# Substitutions in a nanobody against a Shewanella Hpt domain-containing protein

Target, the Hpt domain-containing protein from Shewanella: MIDETILNELTSMLGEESIQRMLIVYTTEVEERLQVLTQVLQAAESANAVDFAEVEIQAHTLKSSSASFGAIEFSSQAEILEHAAKAHDFSTVIEQLRVVNDVGTKTLSFYSQRLAPQG

Starting nanobody, numbered sequentially: QVQLVESGGGLVQAGGSLRLSCAVSGRTSGITVMGWFRQAPGKEREFVATILVRLNVTLYADSVKGRFTISRDTAKNMVFLQMNSLKIEDTALYYCAVPERLGGRFVDDVDAYDYWGQGTQVTVSS

The two are predicted to dock like this:
Amino acid sequence: MIDETILNELTSMLGEESIQRMLIVYTTEVEERLQVLTQVLQAAESANAVDFAEVEIQAHTLKSSSASFGAIEFSSQAEILEHAAKAHDFSTVIEQLRVVNDVGTKTLSFYSQRLAPQG
Amino acid sequence: QVQLVESGGGLVQAGGSLRLSCAVSGRTSGITVMGWFRQAPGKEREFVATILVRLNVTLYADSVKGRFTISRDTAKNMVFLQMNSLKIEDTALYYCAVPERLGGRFVDDVDAYDYWGQGTQVTVSS
């Protein structure tokens, strides 16, 4: 799920304090974007309509930011979601919204462990 | 749409302790962080502490690290600031705050926070 080699190299280059701050920004951004995508999924299920442009923007950003921190599975699933949104592939977008939420939640849990043991 | 009410301020001697509370009400779903800030007379509002709600991760200003502890009660939508070993320079009006959306800004950035309480006064005497 996480390529810790990427994370370890970033930590070595930037220092632990810097990586802690960057991970806080990353995790809060992921949380906010997942909330937006959850709202899209809820609207799709109730109104049978998807804001494909919103999904594409959110997925694109999640893909690139996640790759930068070694969240390789989350980045990969976000890319699948992005491509499905570009193609206006309704059924794939609905399926991938659920997958991205699940993988994103697990990704957040991984980084919270990295952030929590500061004492 | 979000209301914040601070309490627990007062007068205390240097070296003493106080516990501040912040009750959060209104539309509380989707809150990502809760923070404490303070403003001393003649100074700008400054960061004290924040907690990432979902991840339960805490961050402190260097000036309060080791003396102050932020915590929350998930069931009651409350955030607390335990202040120990108080110093005269801790005298300030203390605010709790939440953002509408951080939008990539860091959790210590006062401009990232949109909803503020009226504040509770903490006065530390020698």
């Amino acid at each position: 799920m996480i390529d810790e080699t990427i994370l370890n190299e970033l930590t070595s280059m930037l220092g632990e304090e810097s990586i802690q701050r960057m991970l806080i920004v990353y995790t809060t951004e992921v949380e906010e974007r997942l909330q937006v995508l959850t709202q899209v999924l809820q609207a799709a299920e109730s109104a049978n309509a998807v804001d494909f442009a919103e999904v594409e923007i959110q997925a694109h950003t999640l893909k690139s930011s996640s790759a930068s921190f070694g969240a390789i599975e989350f980045s990969s699933q976000a890319e699948i979601l992005e491509h499905a949104a570009k193609a206006h592939d309704f059924s794939t977008v609905i399926e991938q919204l659920r997958v991205v939420n699940d993988v994103g939640t697990k990704t957040l849990s991984f980084y919270s462990q990295r952030l929590a043991p500061q004492g | 749409q979000v209301q914040l009410v601070e309490s627990g301020g007062g007068l205390v001697q240097a070296g003493g302790s106080l516990r501040l509370s912040c009750a959060v009400s209104g539309r509380t779903s989707g809150i990502t962080v809760m923070g404490w800030f303070r403003q001393a007379p003649g100074k700008e509002r400054e960061f004290v502490a924040t907690i990432l709600v979902r991840l339960n991760v805490t961050l402190y200003a260097d000036s309060v690290k080791g003396r102050f502890t932020i915590s929350r009660d998930t069931a009651k939508n409350m955030v607390f600031l335990q202040m120990n070993s108080l110093k005269i320079e801790d005298t300030a009006l203390y605010y709790c705050a939440v953002p509408e959306r951080l939008g990539g800004r860091f959790v210590d950035d006062v401009d990232a926070y949109d909803y503020w309480g009226q504040g509770t006064q903490v006065t530390v005497s020698s």

All structures and binding effects described here were computed rather than measured.

## 1. T32->N/R101->S

Nanobody T32 lay against target E31, and nanobody R101 against target E32. Predicted affinity fell sharply, leaving the starting design as the reference. No reliable binding mode emerged, so neither substitution could be singled out.

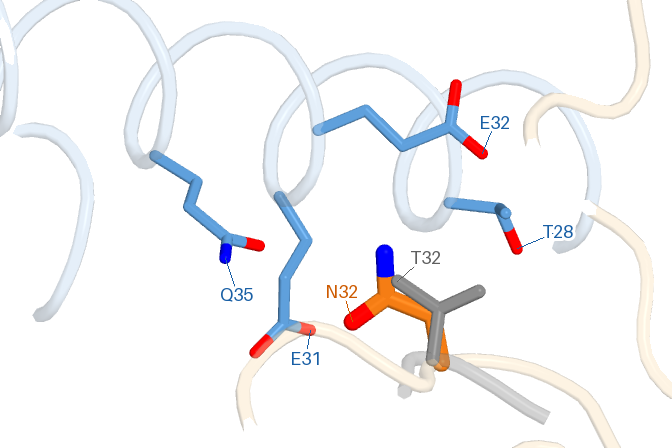
T32->N near target T28, E31, E32 and Q35, with the old side chain gray, the new one orange and target residues blue. Here and below, any dashes link polar atoms that lie close in one sampled model; the text follows the consensus of the predictions, so the two can differ.

## 2. F106->M

F106, in CDR3, covered target R21, I24 and V25. Computed binding went up, and the mutant became the reference. Methionine touched the same residues, perhaps fitting the helix better than a rigid ring. Elsewhere, nanobody V57 reached target S112, while nanobody R54 left target L108.

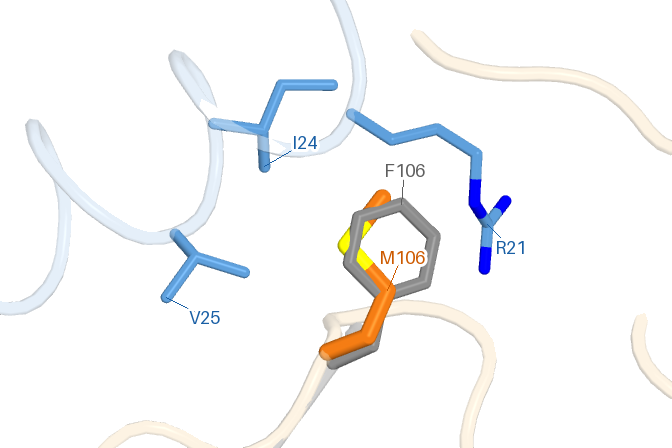
F106->M beside target R21, I24 and V25.

## 3. R101->N/M106->W

R101 only grazed target E32, whereas M106 rested on target R21, I24 and V25. The pair was predicted to be very damaging and was dropped. The mutant could not be placed confidently; tryptophan may have been too bulky, but its effect was not isolated.

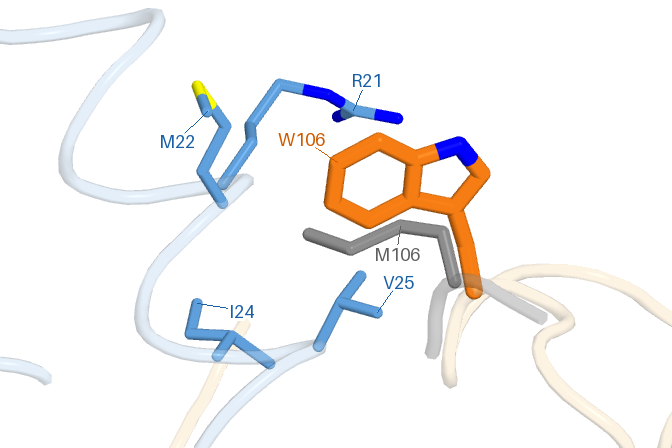
M106->W with target R21, M22, I24 and V25.

## 4. G30->E/L55->V

G30, in CDR1, brushed target Q35, and L55, in CDR2, sat against target L108 and S112. Predicted affinity was much lower, and the reference stood. No dependable complex was obtained. Glutamate may have been repelled by the acidic helix, or valine may have been too short to replace leucine's packing.

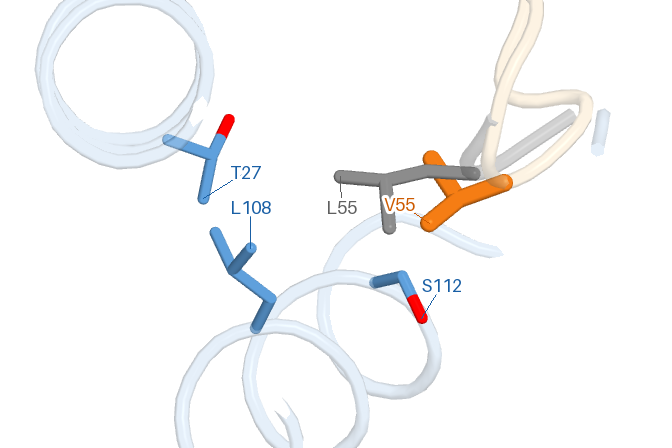
L55->V, overlaid on the reference pose, near target T27, L108 and S112.

## 5. R101->M/D108->Y

In CDR3, R101 lightly touched target E32, and D108 formed a salt bridge with target R21. Computed binding went down steeply, and neither substitution was kept. The binding mode was uncertain, but the loss of charges complementary to the target was a plausible cause.

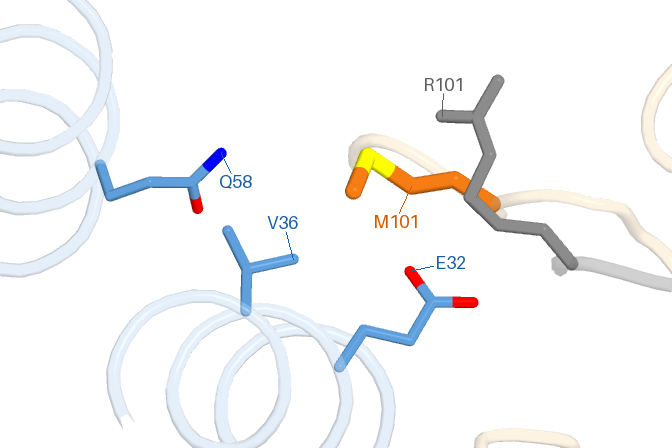
R101->M near target E32, V36 and Q58.

## 6. T58->L/M106->R

T58, in CDR2, skimmed target Q118 and G119, while M106 covered target R21, I24 and V25. Predicted affinity fell far below that of the reference, which was retained. No convincing pose was found. Arginine would have put positive charge beside the target's own arginine and nonpolar side chains, although T58->L may also have contributed.

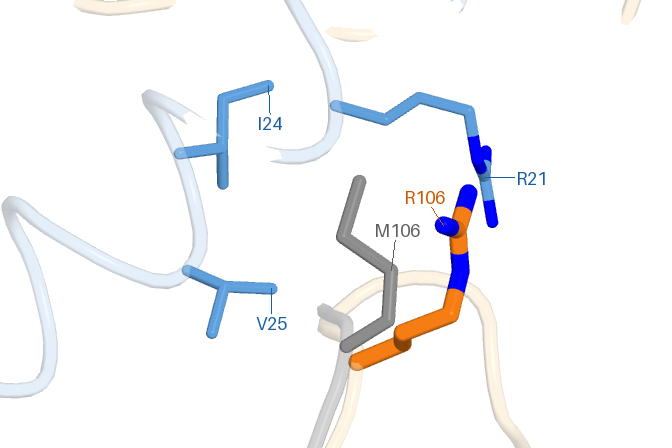
M106->R, overlaid on the reference pose, beside target R21, I24 and V25.

## 7. M106->V

This substitution altered only the methionine lying on target R21, I24 and V25. It was predicted to be severely damaging, so M106 stayed. The complex could not be modelled reliably. Short, branched valine probably lacked the reach to cover this patch, suggesting that hydrophobicity alone was insufficient.

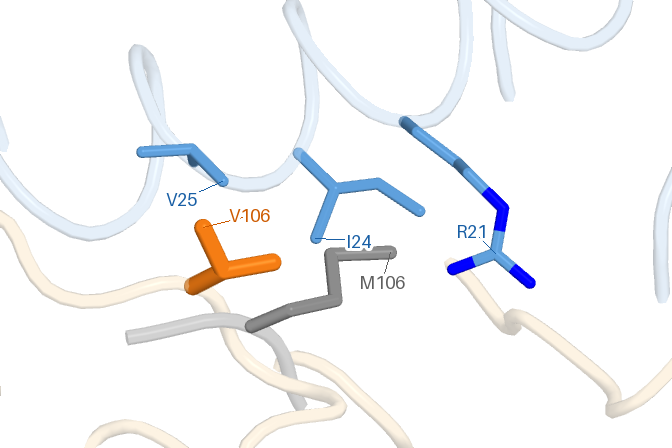
M106->V with target R21, I24 and V25.

## 8. V33->A/L52->I

V33, in CDR1, made marginal contact with target T28, against which L52 of CDR2 also rested. Predicted affinity rose, and both substitutions entered the reference. A33 had no persistent target contact, while I52 spanned target I24 and T28. Nanobody T32 shifted from target E31 to T28, and nanobody V57 lost target S112. Broader nonpolar packing may have helped, but the substitutions were not separated.

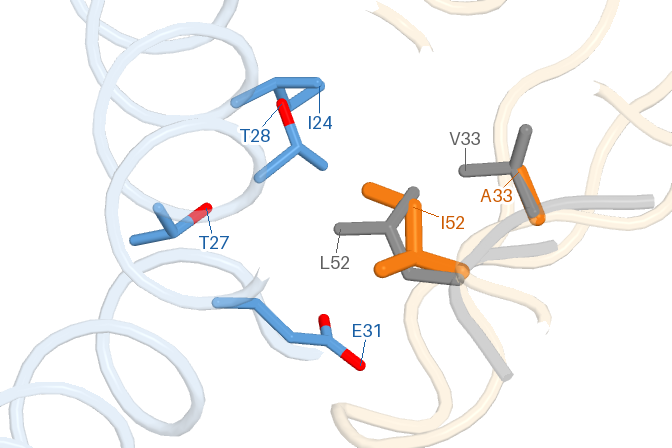
V33->A/L52->I near target I24, T27, T28 and E31.

## 9. T32->L/R101->S

T32 now leaned on target T28, and R101 grazed target E32 and V36. Predicted affinity was lower, and the pair was discarded. L32 met target E31 and E32 instead of T28, and S101 hydrogen-bonded to target E32. These gains perhaps failed to offset the lost packing or the removal of positive charge near the glutamates.

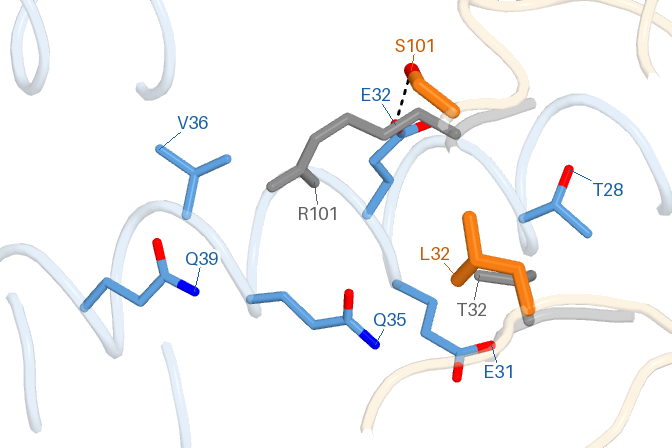
T32->L/R101->S with target T28, E31, E32, Q35, V36 and Q39.

## 10. T32->L/L102->R

Nanobody T32 and L102 both contacted target T28, and the L102 backbone hydrogen-bonded to target E32. Computed binding went down greatly, leaving the reference unchanged. No trustworthy pose resulted. Because L32 had allowed a defined complex in mutant 9, the loss of nonpolar packing at position 102 was the likelier cause.

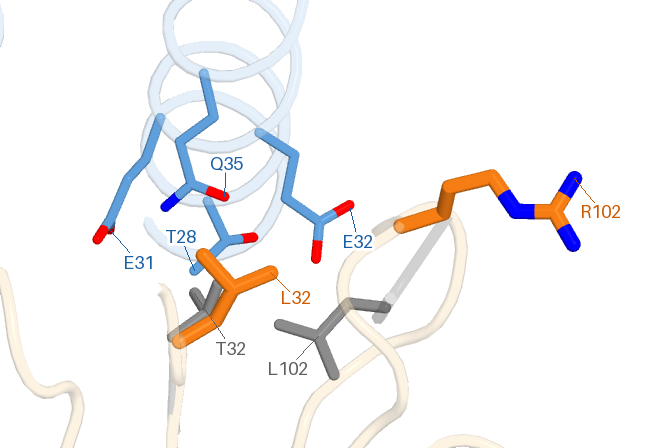
T32->L/L102->R, overlaid on the reference pose, near target T28, E31, E32 and Q35.

## 11. T32->I/L59->Y

T32 touched target T28, whereas L59, in CDR2, had no lasting target contact in the reference. The combination was predicted to be advantageous and was carried forward. I32 kept target T28, unlike leucine in mutant 9, and added E31 and E32. Y59 lay across target Q20 and I24 and hydrogen-bonded to R21. Either larger side chain could have helped by covering more of the helix.

Nanobody L55 also gained target E31 as nanobody R54 lost its packing there, and nanobody V57 regained target S112. Framework D62 approached target E17, a potentially repulsive pairing.

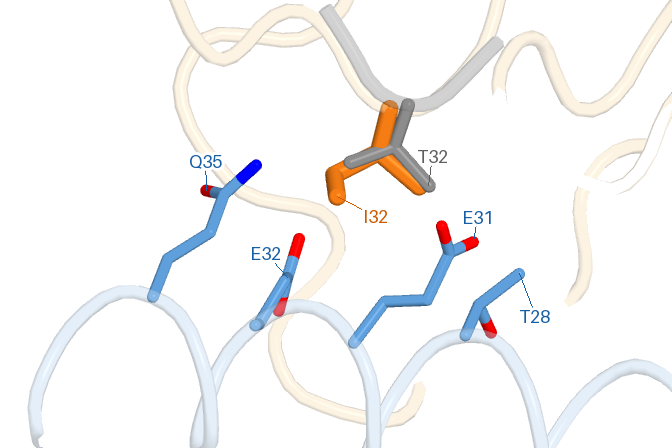
T32->I beside target T28, E31, E32 and Q35.

## 12. G30->A/R54->Y

The G30 backbone hydrogen-bonded to target Q35, and R54, in CDR2, brushed target E31. A large fall in predicted affinity left the reference in place. With no credible pose, contacts could not explain the result. Alanine may have restricted the loop backbone, or arginine's charge may have mattered despite its slight contact.

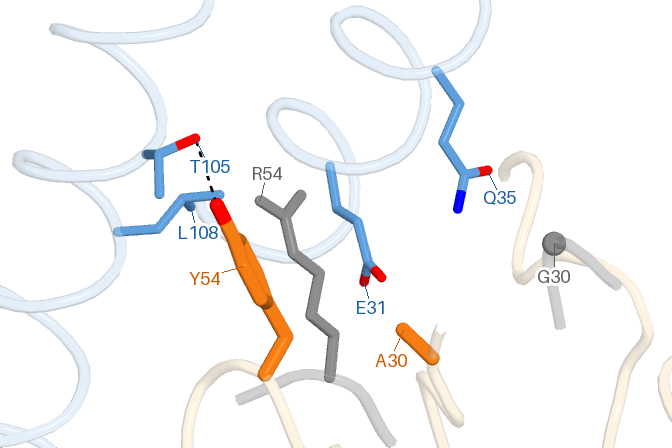
G30->A/R54->Y near target E31, Q35, T105 and L108.

## 13. L55->M

L55 nestled among target T27, E31, L108 and S112. The substitution was predicted to be tolerated, with essentially no change, and the reference kept leucine. M55 preserved these contacts except target E31, which nanobody R54 picked up. Another long nonpolar side chain apparently served about equally well.

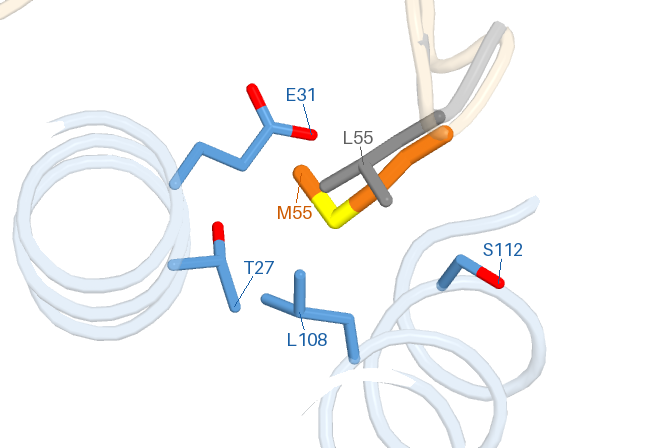
L55->M among target T27, E31, L108 and S112.

## 14. I52->Q

I52 rested against target I24 and T28. Predicted affinity was higher with glutamine, which joined the reference. Q52 gave up target I24, kept T28 and formed hydrogen bonds to T27 and E31. Its amide probably satisfied polar groups that neither leucine nor isoleucine could engage.

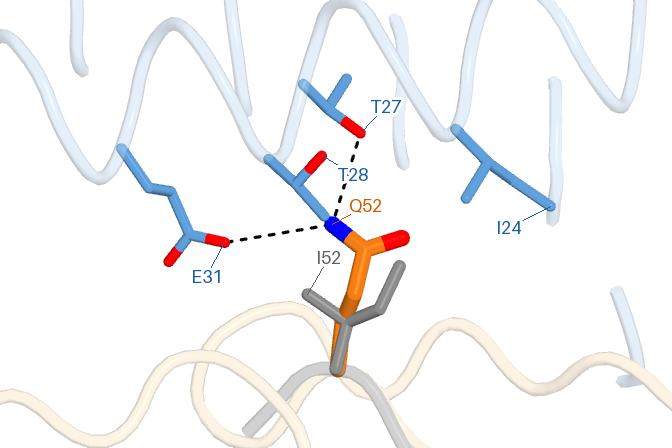
I52->Q with target I24, T27, T28 and E31.

## 15. L102->R/M106->F

L102 lay on target T28 with a backbone hydrogen bond to E32, and M106 covered target R21, I24 and V25. Computed binding went down drastically, and the pair was not adopted. The mutant's placement was unresolved. F106 had supported a defined complex in the starting design, so suspicion again fell on R102, although it was never tested alone.

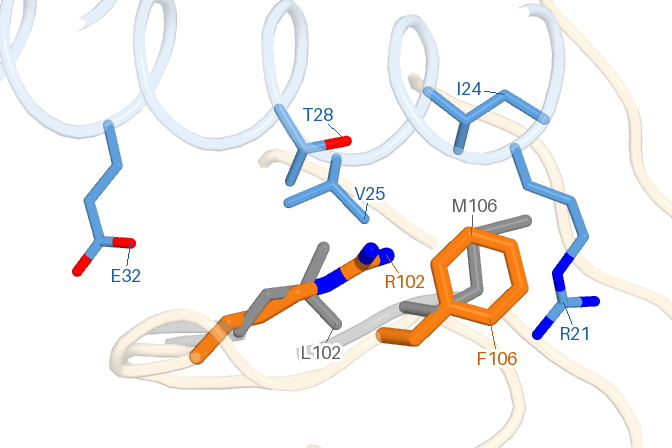
L102->R/M106->F near target R21, I24, V25, T28 and E32.

## Final design and target preferences

Mutant 14 was the best design, with far higher predicted affinity than the start and a confidently modelled interface. Relative to the start, it carried T32->I/V33->A/L52->Q/L59->Y/F106->M.

Final sequence: QVQLVESGGGLVQAGGSLRLSCAVSGRTSGIIAMGWFRQAPGKEREFVATIQVRLNVTYYADSVKGRFTISRDTAKNMVFLQMNSLKIEDTALYYCAVPERLGGRMVDDVDAYDYWGQGTQVTVSS

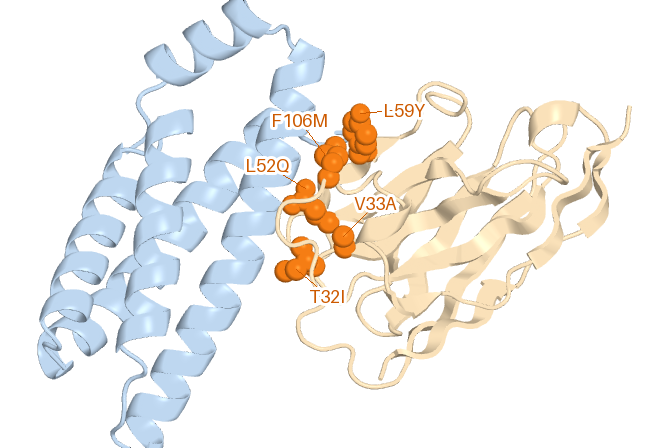
The final complex, with the target pale blue, the nanobody pale orange and side chains that differ from the start as orange spheres.

The predictions favored a binder that matched both the nonpolar and the acidic parts of the target's helical surface from Q20 to Q35. Single substitutions gave the clearest evidence. At nanobody position 106, long, flexible methionine suited target R21, I24 and V25 better than phenylalanine and far better than valine. At position 52, hydrogen-bonding glutamine was preferred to isoleucine beside target T27 and E31. Position 55 accepted leucine or methionine against target L108 and S112. Nanobody I32 and Y59 were favored as a pair, while the contribution of A33 remained unknown.

In the final model, CDR3 also supplied nonpolar packing from L102 and V107, backbone hydrogen bonds from residues 102–104 to target E29 and E32, and a salt bridge from D108 to target R21.

The predictions argued against shortening nanobody residue 106 to valine. They also disfavored every mutant that replaced G30, R54, R101 or D108, put arginine at 102 or 106, tryptophan at 106, or valine at 55. Those warnings came from paired substitutions, so their individual costs remained uncertain.